The starting design is a helical minibinder of 63 residues, set against a bacterial CENP-V/GFA domain-containing protein. All the structures and binding effects that follow are predicted by computer, and none has been measured in a laboratory.

The target's sequence: MADTLKGACLCGGVNYEVADPEAMGYCHCTRCQRWTGSHLAGVVVAEENFTVTDGGDLIETYESEFAPRNFCRNCGSSIYDDLGGKYFVAAGLMKDLDMTPSFHLQVAYKAPWEEIGDSAPQFDENPPG

The starting binder's sequence: GPKFKKEFAYYINIVILVVKNGVDDPEVIRAINAVMKDPDLSPEEKVERVMELIEEWERRKAQ

Folding the sequences together gives this model.
């Protein structure tokens, strides 16, 4: 079974592939909430295993003191967060993704309207920064 | 900032370590979270302590 996933942004302009994904999970931090409007479901992958196959010039980066946020400047789709050597790639853009989520990050900041319905390990907070 | 990226890299590496080892015992997860929040531990010490918790859990499972 191939471990390569394909993703595309809402407008179809950005296309990419994810090879050898390491894990899938949720980030509940307020930064993901502000960026996407809710918690972010993502796939952790080494940066060398993430390849933009088309539309790389549409990807814009919001630089901050936290993880840089990469999105399509045409349609606004969230593509990935740069975690330092690894990417957290937005899961909703990969139509054939069938991984089971296996972790929750930043549960201390979970929105009050969200309920976690699985038993995957929950991690309370990032280190400060 | 550079400090955030360095500390977050250790954080995500710990999360991946826990997931890859299949740690699912709620008491062990609580202990791991306590280590990760401990302000007196360096990132390297946090990794070492988490590895110890996982190894201890594995030993208890094998018995």

The binder lays its first helix along the target. Its F4 rests on the target's F66, A67 and G129, its F8 and I12 meet L83, and its Y11 lies against L105 and the loop from E125 to P127. Further along, its V15, I16, V18 and V19 cover a patch formed by the target's V44, F103, L105 and F123. From the second helix, the binder's M36 touches F123, its N33 hydrogen-bonds to the backbone of Q122 and D124, and its K37 makes a salt bridge with D124.

Every edit is to the binder. Each candidate is built from the current lead, the best design so far, and compared with it.

What's the binding verdict on G to S at position 1 with Y to F at position 11? Indifferent: no real change is predicted. Serine keeps glycine's backbone hydrogen bond to the target's E65. Phenylalanine, lacking tyrosine's hydroxyl, loses the bond to the E125 backbone, but it stays against L105 and P127 and reaches F123. That bond appears dispensable here. The starting design remains the current lead.

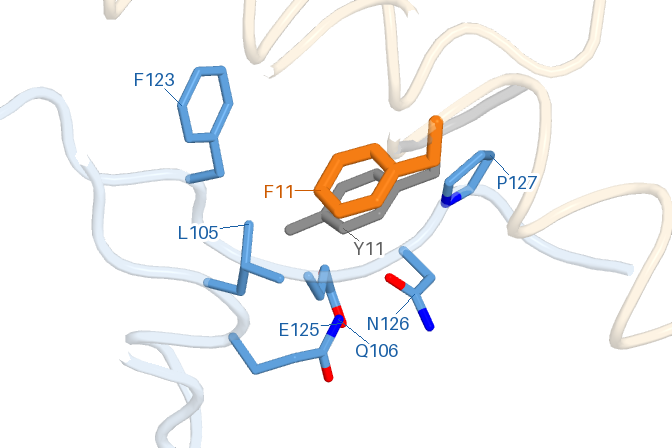
Y to F at position 11 near the target's L105, F123, E125 and P127, with the old side chain gray, the new one orange and target residues blue. Dashes in these pictures mark polar contacts in a single prediction; the text counts only contacts that most of the models share.

With V to L at position 15, M to L at 36 and K to R at 37, does the candidate retain, exceed or fall short of the current lead's binding? It is predicted to fall short. Arginine preserves the salt bridge to the target's D124, but L15 loses valine's contact with F103, and L36 only grazes F123, where methionine sat firmly. A looser fit around these aromatic rings may be the cost.

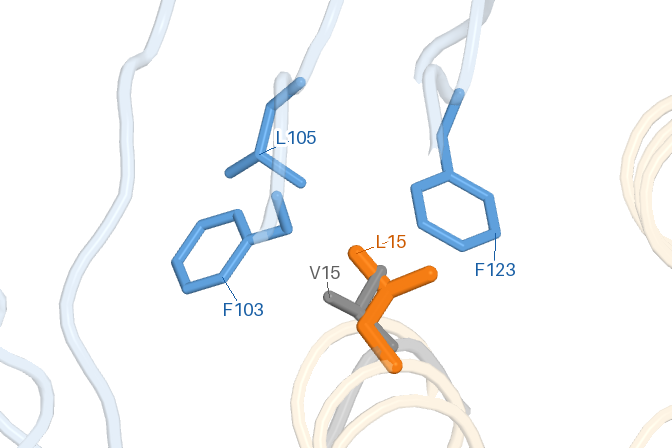
V to L at position 15, with the target's F103, L105 and F123.

Would you keep or drop a candidate with F to M at position 8 and I to F at 29? Drop it; predicted binding suffers. Methionine holds the target's L83 but gives up N126, while the bulkier F29 meets P121 just as isoleucine did. The binder's N33 also slips off F123. Either edit could be responsible.

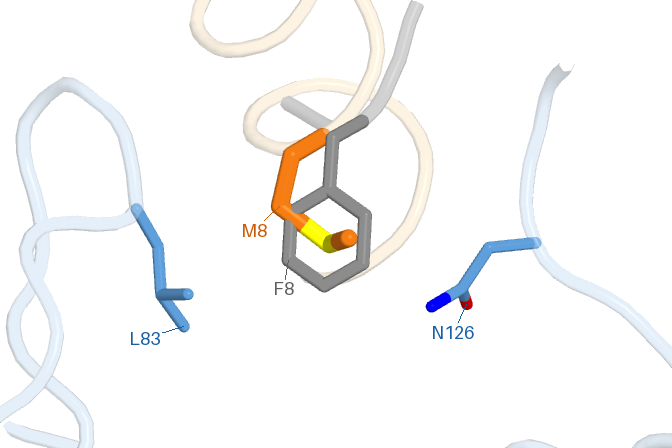
F to M at position 8, with the target's L83 and N126.

Is F to W at position 8, together with M to Y at 36, favorable or unfavorable for binding? Unfavorable, by prediction. Tryptophan touches the same target residues as phenylalanine, L83 and N126, while Y36 leaves F123 for P127. Losing that hold on F123 may matter, but new contacts appear elsewhere, so the explanation is incomplete.

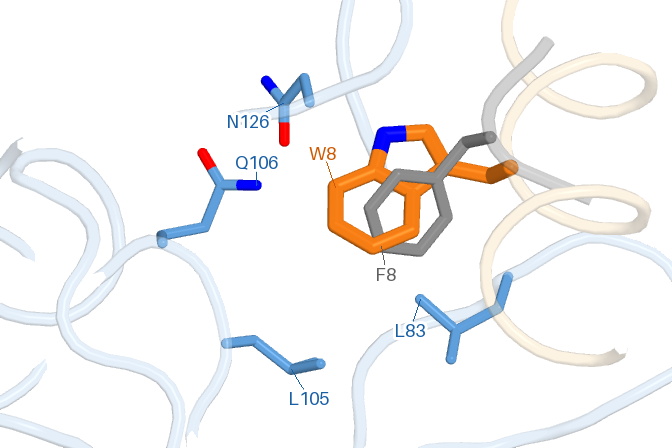
F to W at position 8, with the target's L83, L105, Q106 and N126.

After F to R at position 4 and I to M at 16, how well does this binder bind? Probably better than before, the model says. Arginine stays against the target's F66 and, though it leaves A67 and G129, adds a salt bridge to E65. Isoleucine at 16 touched only V44, whereas the longer, flexible methionine also reaches A23 and F103. Charge pairing and fuller hydrophobic coverage are both plausible gains. This becomes the current lead, and both edits carry forward.

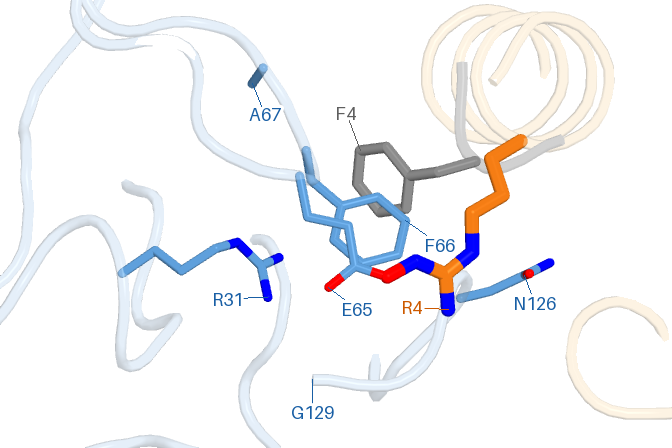
F to R at position 4, with target residues including E65, F66, A67 and G129.

Would F to Y at position 8 with I to T at 12 be a step backward? Yes, computed binding worsens. Tyrosine keeps the target's A67 and L83 and trades P127 for F66. Isoleucine at 12 was lying against L83 and L105, but the smaller, polar threonine merely brushes L83 and K86, which likely leaves those leucines poorly covered.

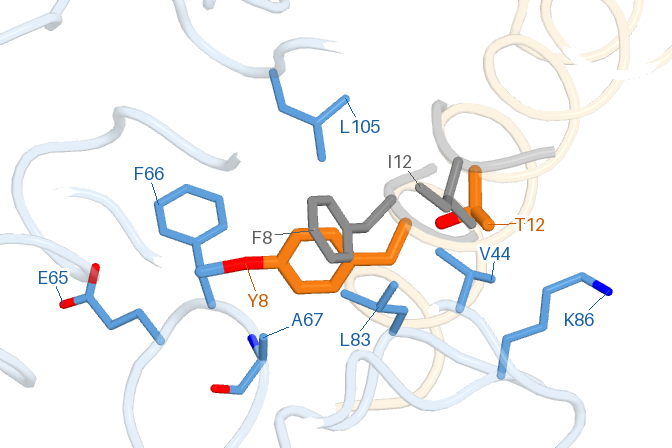
F to Y at position 8 and I to T at 12, with target residues including F66, A67, L83 and L105.

What's the verdict on V to I at position 15, V to A at 19 and I to V at 29? Unfavorable: much weaker binding is predicted. I15 and V29 keep their predecessors' partners, but alanine at 19 is too short to reach the target's F103. The binder's I12 also loses L105. Uncovering F103 is a reasonable suspect, though the three edits cannot be separated.

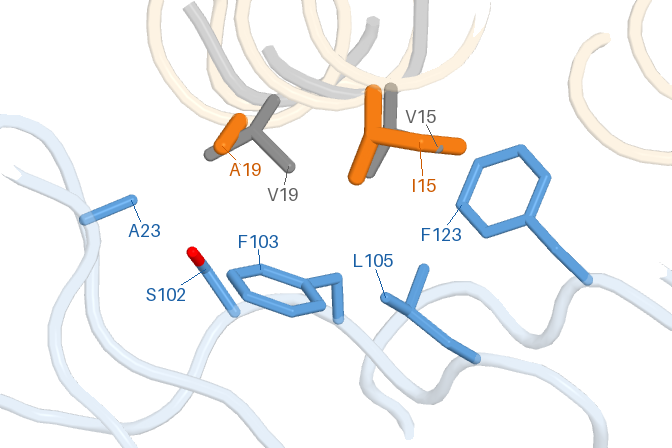
V to I at position 15 and V to A at 19, with the target's A23, S102, F103, L105 and F123.

Does a candidate with R to N at position 4, V to H at 19 and V to L at 23 match, beat or trail the current lead? It trails in predicted binding. The short, neutral asparagine loses the salt bridge to the target's E65. Histidine hydrogen-bonds to S102 and the E22 backbone but abandons F103, and position 23 stays marginal to the interface. The new polar bonds apparently do not repay the losses.

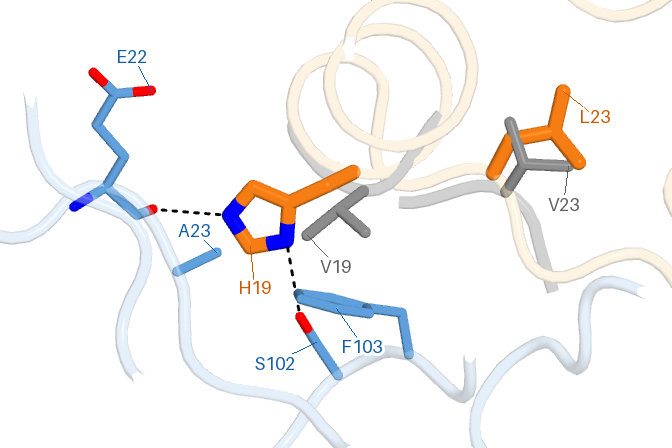
V to H at position 19 and V to L at 23, with the target's E22, A23, S102 and F103.

Is a candidate with Y to L at position 11 and V to H at 15 one to keep? Drop it; predicted binding suffers badly. Tyrosine had touched the target's L105 and N126 and bonded to the Q106 backbone, while valine nestled among F103, L105 and F123. The model cannot place this candidate reliably, so its new contacts are unknown. A polar histidine would plausibly be awkward in so hydrophobic a spot.

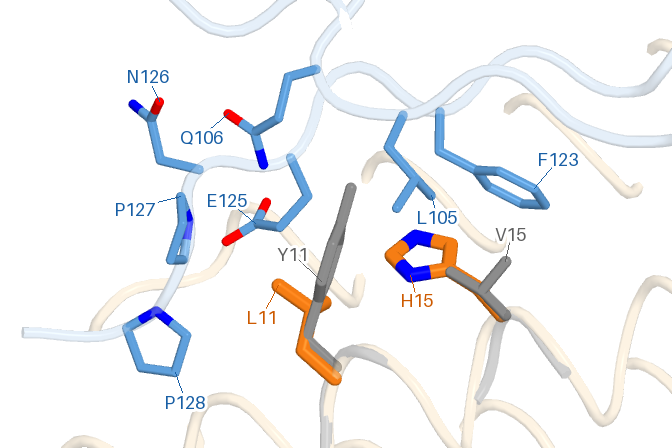
Y to L at position 11 and V to H at 15, with target residues including L105, Q106, F123 and N126.

Are F to E at position 8 and M to Q at 16 favorable or unfavorable? Strongly unfavorable, as computed. Glutamate hardly engages the target's A67 and L83, and brings a negative charge near D82. Glutamine finds a hydrogen bond to E22 but vacates A23, V44 and F103, and the binder's R4 loses its salt bridge. Both sites seem to prefer nonpolar side chains.

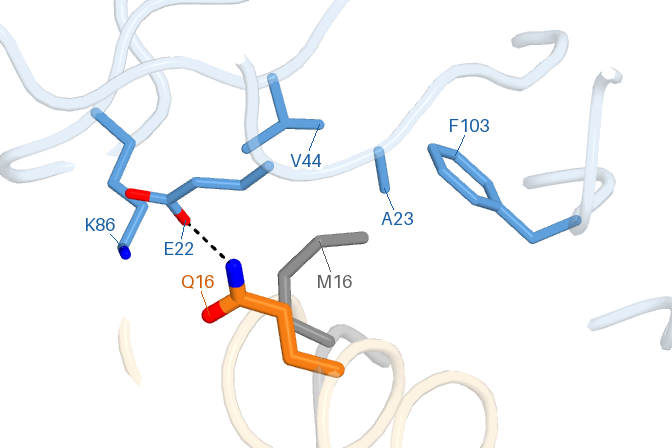
M to Q at position 16, with the target's E22, A23, V44, K86 and F103.

How well does the binder bind after R to K at position 4, K to F at 5 and N to D at 33? Probably less well, according to the prediction. Lysine keeps the salt bridge to the target's E65, and F5 spreads beyond G84 onto P68, D82 and L83. Aspartate, however, forfeits asparagine's hydrogen bonds to the Q122 and D124 backbone. It also sits near the negative D124, and repulsion may outweigh the added contact.

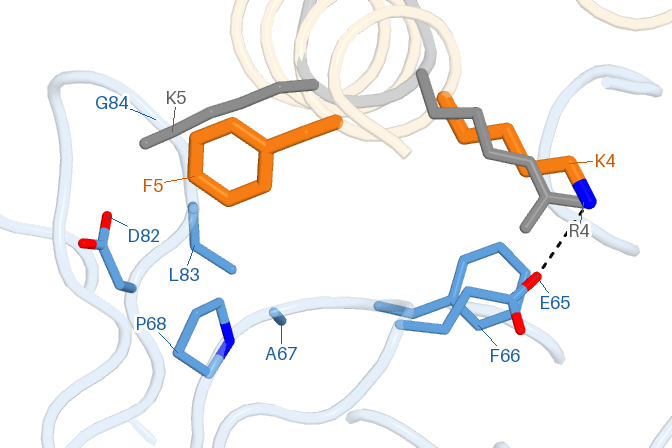
K to F at position 5 and R to K at 4, with target residues including E65, F66, P68 and L83.

Would R to K at position 4, N to L at 33 and K to R at 46 be a step backward? Yes, modelled binding worsens. This time lysine touches the target's F66 without pairing with E65. Leucine stays on F123, but its side chain cannot make asparagine's hydrogen bonds. R46 reaches P128, where lysine only skimmed N126, yet that seems too little to offset the lost polar contacts.

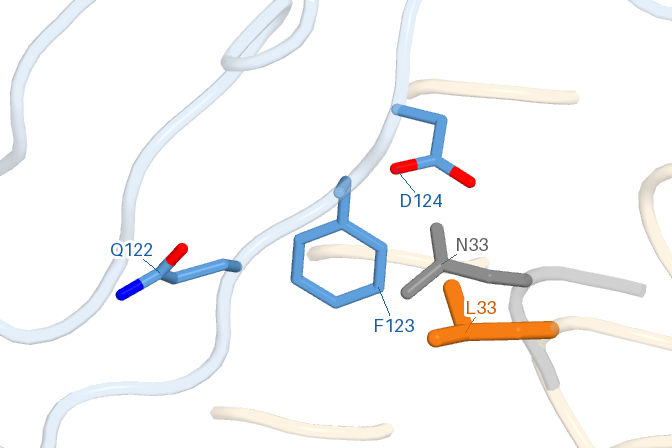
N to L at position 33, with the target's Q122, F123 and D124.

What's the verdict on F to M at position 8, M to I at 36 and K to R at 46? Favorable: stronger binding is predicted. M8 leaves the target's A67 and L83 to lie on N126 and P127. I36 gives up a backbone bond to N126 but keeps F123 and adds P127, and R46 meets P128. The binder's R4 exchanges its salt bridge for hydrogen bonds to the P127 and P128 backbone.

The gain may come from gripping the target's C-terminal loop from several sides. M8 and R46 each appeared in a losing candidate earlier, so context may matter, and no single edit earns the credit. All three carry forward in the new current lead.

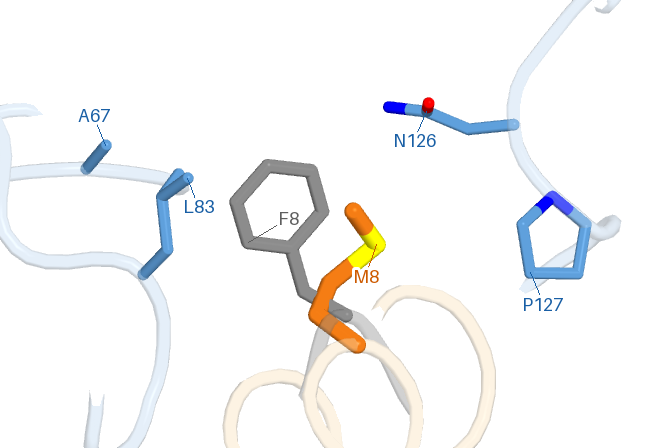
F to M at position 8, with the target's A67, L83, N126 and P127.

Does K to M at position 5 with I to D at 36 retain, exceed or fall short of the current lead's binding? It falls short in the model. Methionine gains the target's P68 and settles on D82, which lysine only skirted. Aspartate loses isoleucine's contacts with F123 and P127 and sits near the acidic E125, probably a poor place for negative charge. The binder's R4 also loses its backbone bonds.

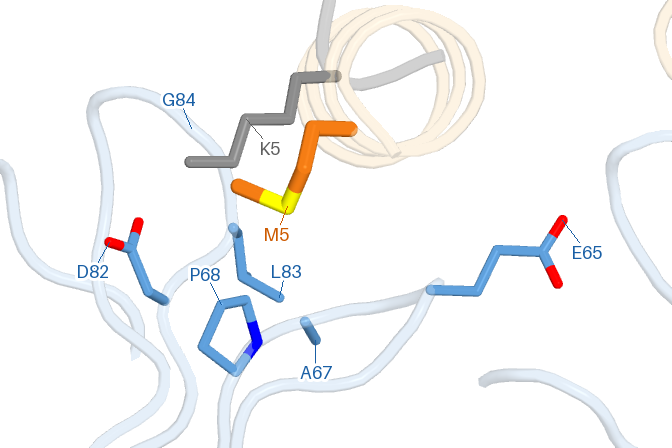
K to M at position 5, with target residues including P68, D82 and G84.

Would you keep M to T at position 8, Y to L at 11 and V to I at 15? Drop them; predicted binding falls sharply. L11 and I15 touch the same target residues as before, but threonine retreats from N126 and P127 to L83. The binder's R4 and R46 also release the C-terminal loop. That weakened grip could explain the decline, though L11 and I15 each featured in another heavy loss.

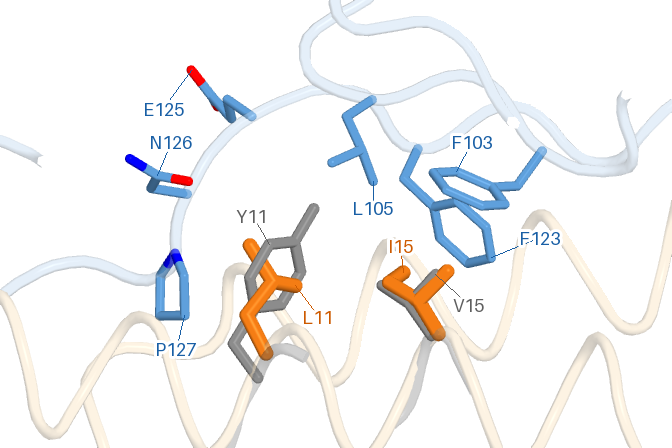
V to I at position 15 and Y to L at 11, with target residues including F103, L105, F123 and P127.

Is M to Y at position 8 with D to W at 38 favorable or unfavorable? Unfavorable, the prediction says. Tyrosine keeps the target's N126 but swaps P127 for L83, and the binder's R4 loses its bond to P128. Tryptophan finds no lasting partner, where aspartate at least grazed P128. Extra bulk seems to buy nothing here.

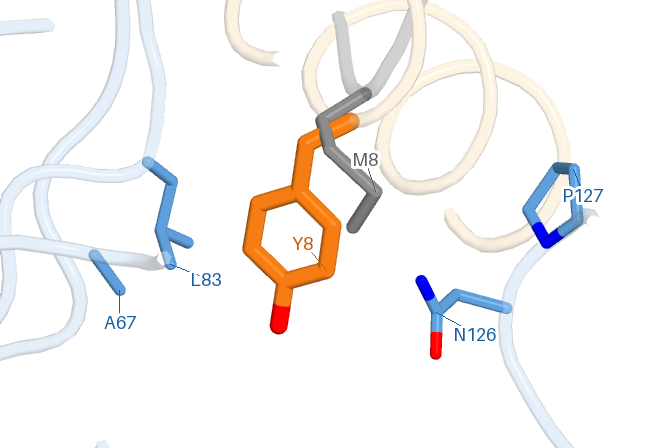
M to Y at position 8, with the target's A67, L83, N126 and P127.

After R to L at position 4 and Y to V at 11, how well does the binder bind? Probably less well, as modelled. Leucine rests on the target's E65 and F66 but cannot supply arginine's hydrogen bonds to P127 and P128. Valine keeps N126 and loses P127. The binder's I36 and R46 also let go of these prolines, suggesting that the loop contacts support one another.

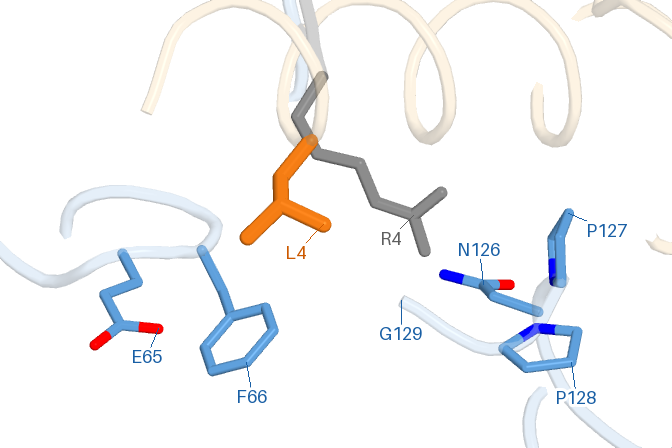
R to L at position 4, with target residues including E65, F66, P127 and P128.

The best design overall therefore carries F to R at position 4, F to M at 8, I to M at 16, M to I at 36 and K to R at 46. Its interface is modelled with confidence, and its predicted binding is far better than the starting design's.

Its sequence: GPKRKKEMAYYINIVMLVVKNGVDDPEVIRAINAVIKDPDLSPEERVERVMELIEEWERRKAQ

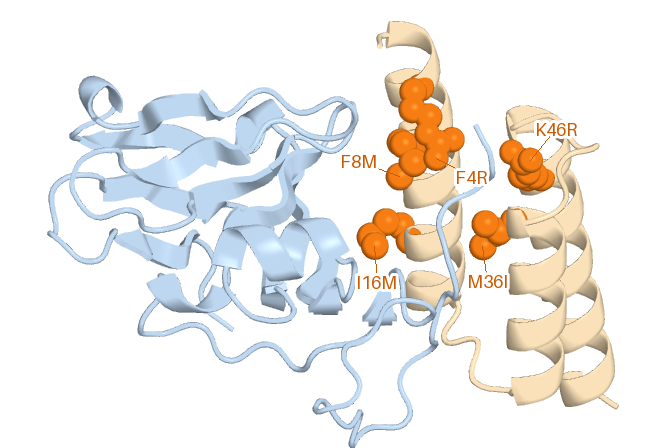
The final complex, with the target pale blue, the binder pale orange and the side chains that differ from the start as orange spheres.

So what does this target want? Bearing in mind that the edits always came in groups, the predictions favor nonpolar cover for its hydrophobic patch: valines at binder positions 15 and 19 against F103, methionine at 16 reaching A23, V44 and F103, and isoleucine at 12 on L83. They also favor a broad hold on the target's C-terminal loop, with methionine at 8, an aromatic ring at 11, isoleucine at 36 and arginine at 46. Arginine at 4 and asparagine at 33 supply hydrogen bonds to that loop's backbone, while a positive charge at 37 pairs with the target's D124.

The predictions argue against acidic residues at binder positions 8, 33 and 36, polar ones at 12, 15, 16 and 19, and smaller side chains in place of the ring at 11 or the valine at 19. Even modest enlargements at 15 appear only in losing candidates, and new contacts at 5 or 19 do not rescue designs that surrender established ones.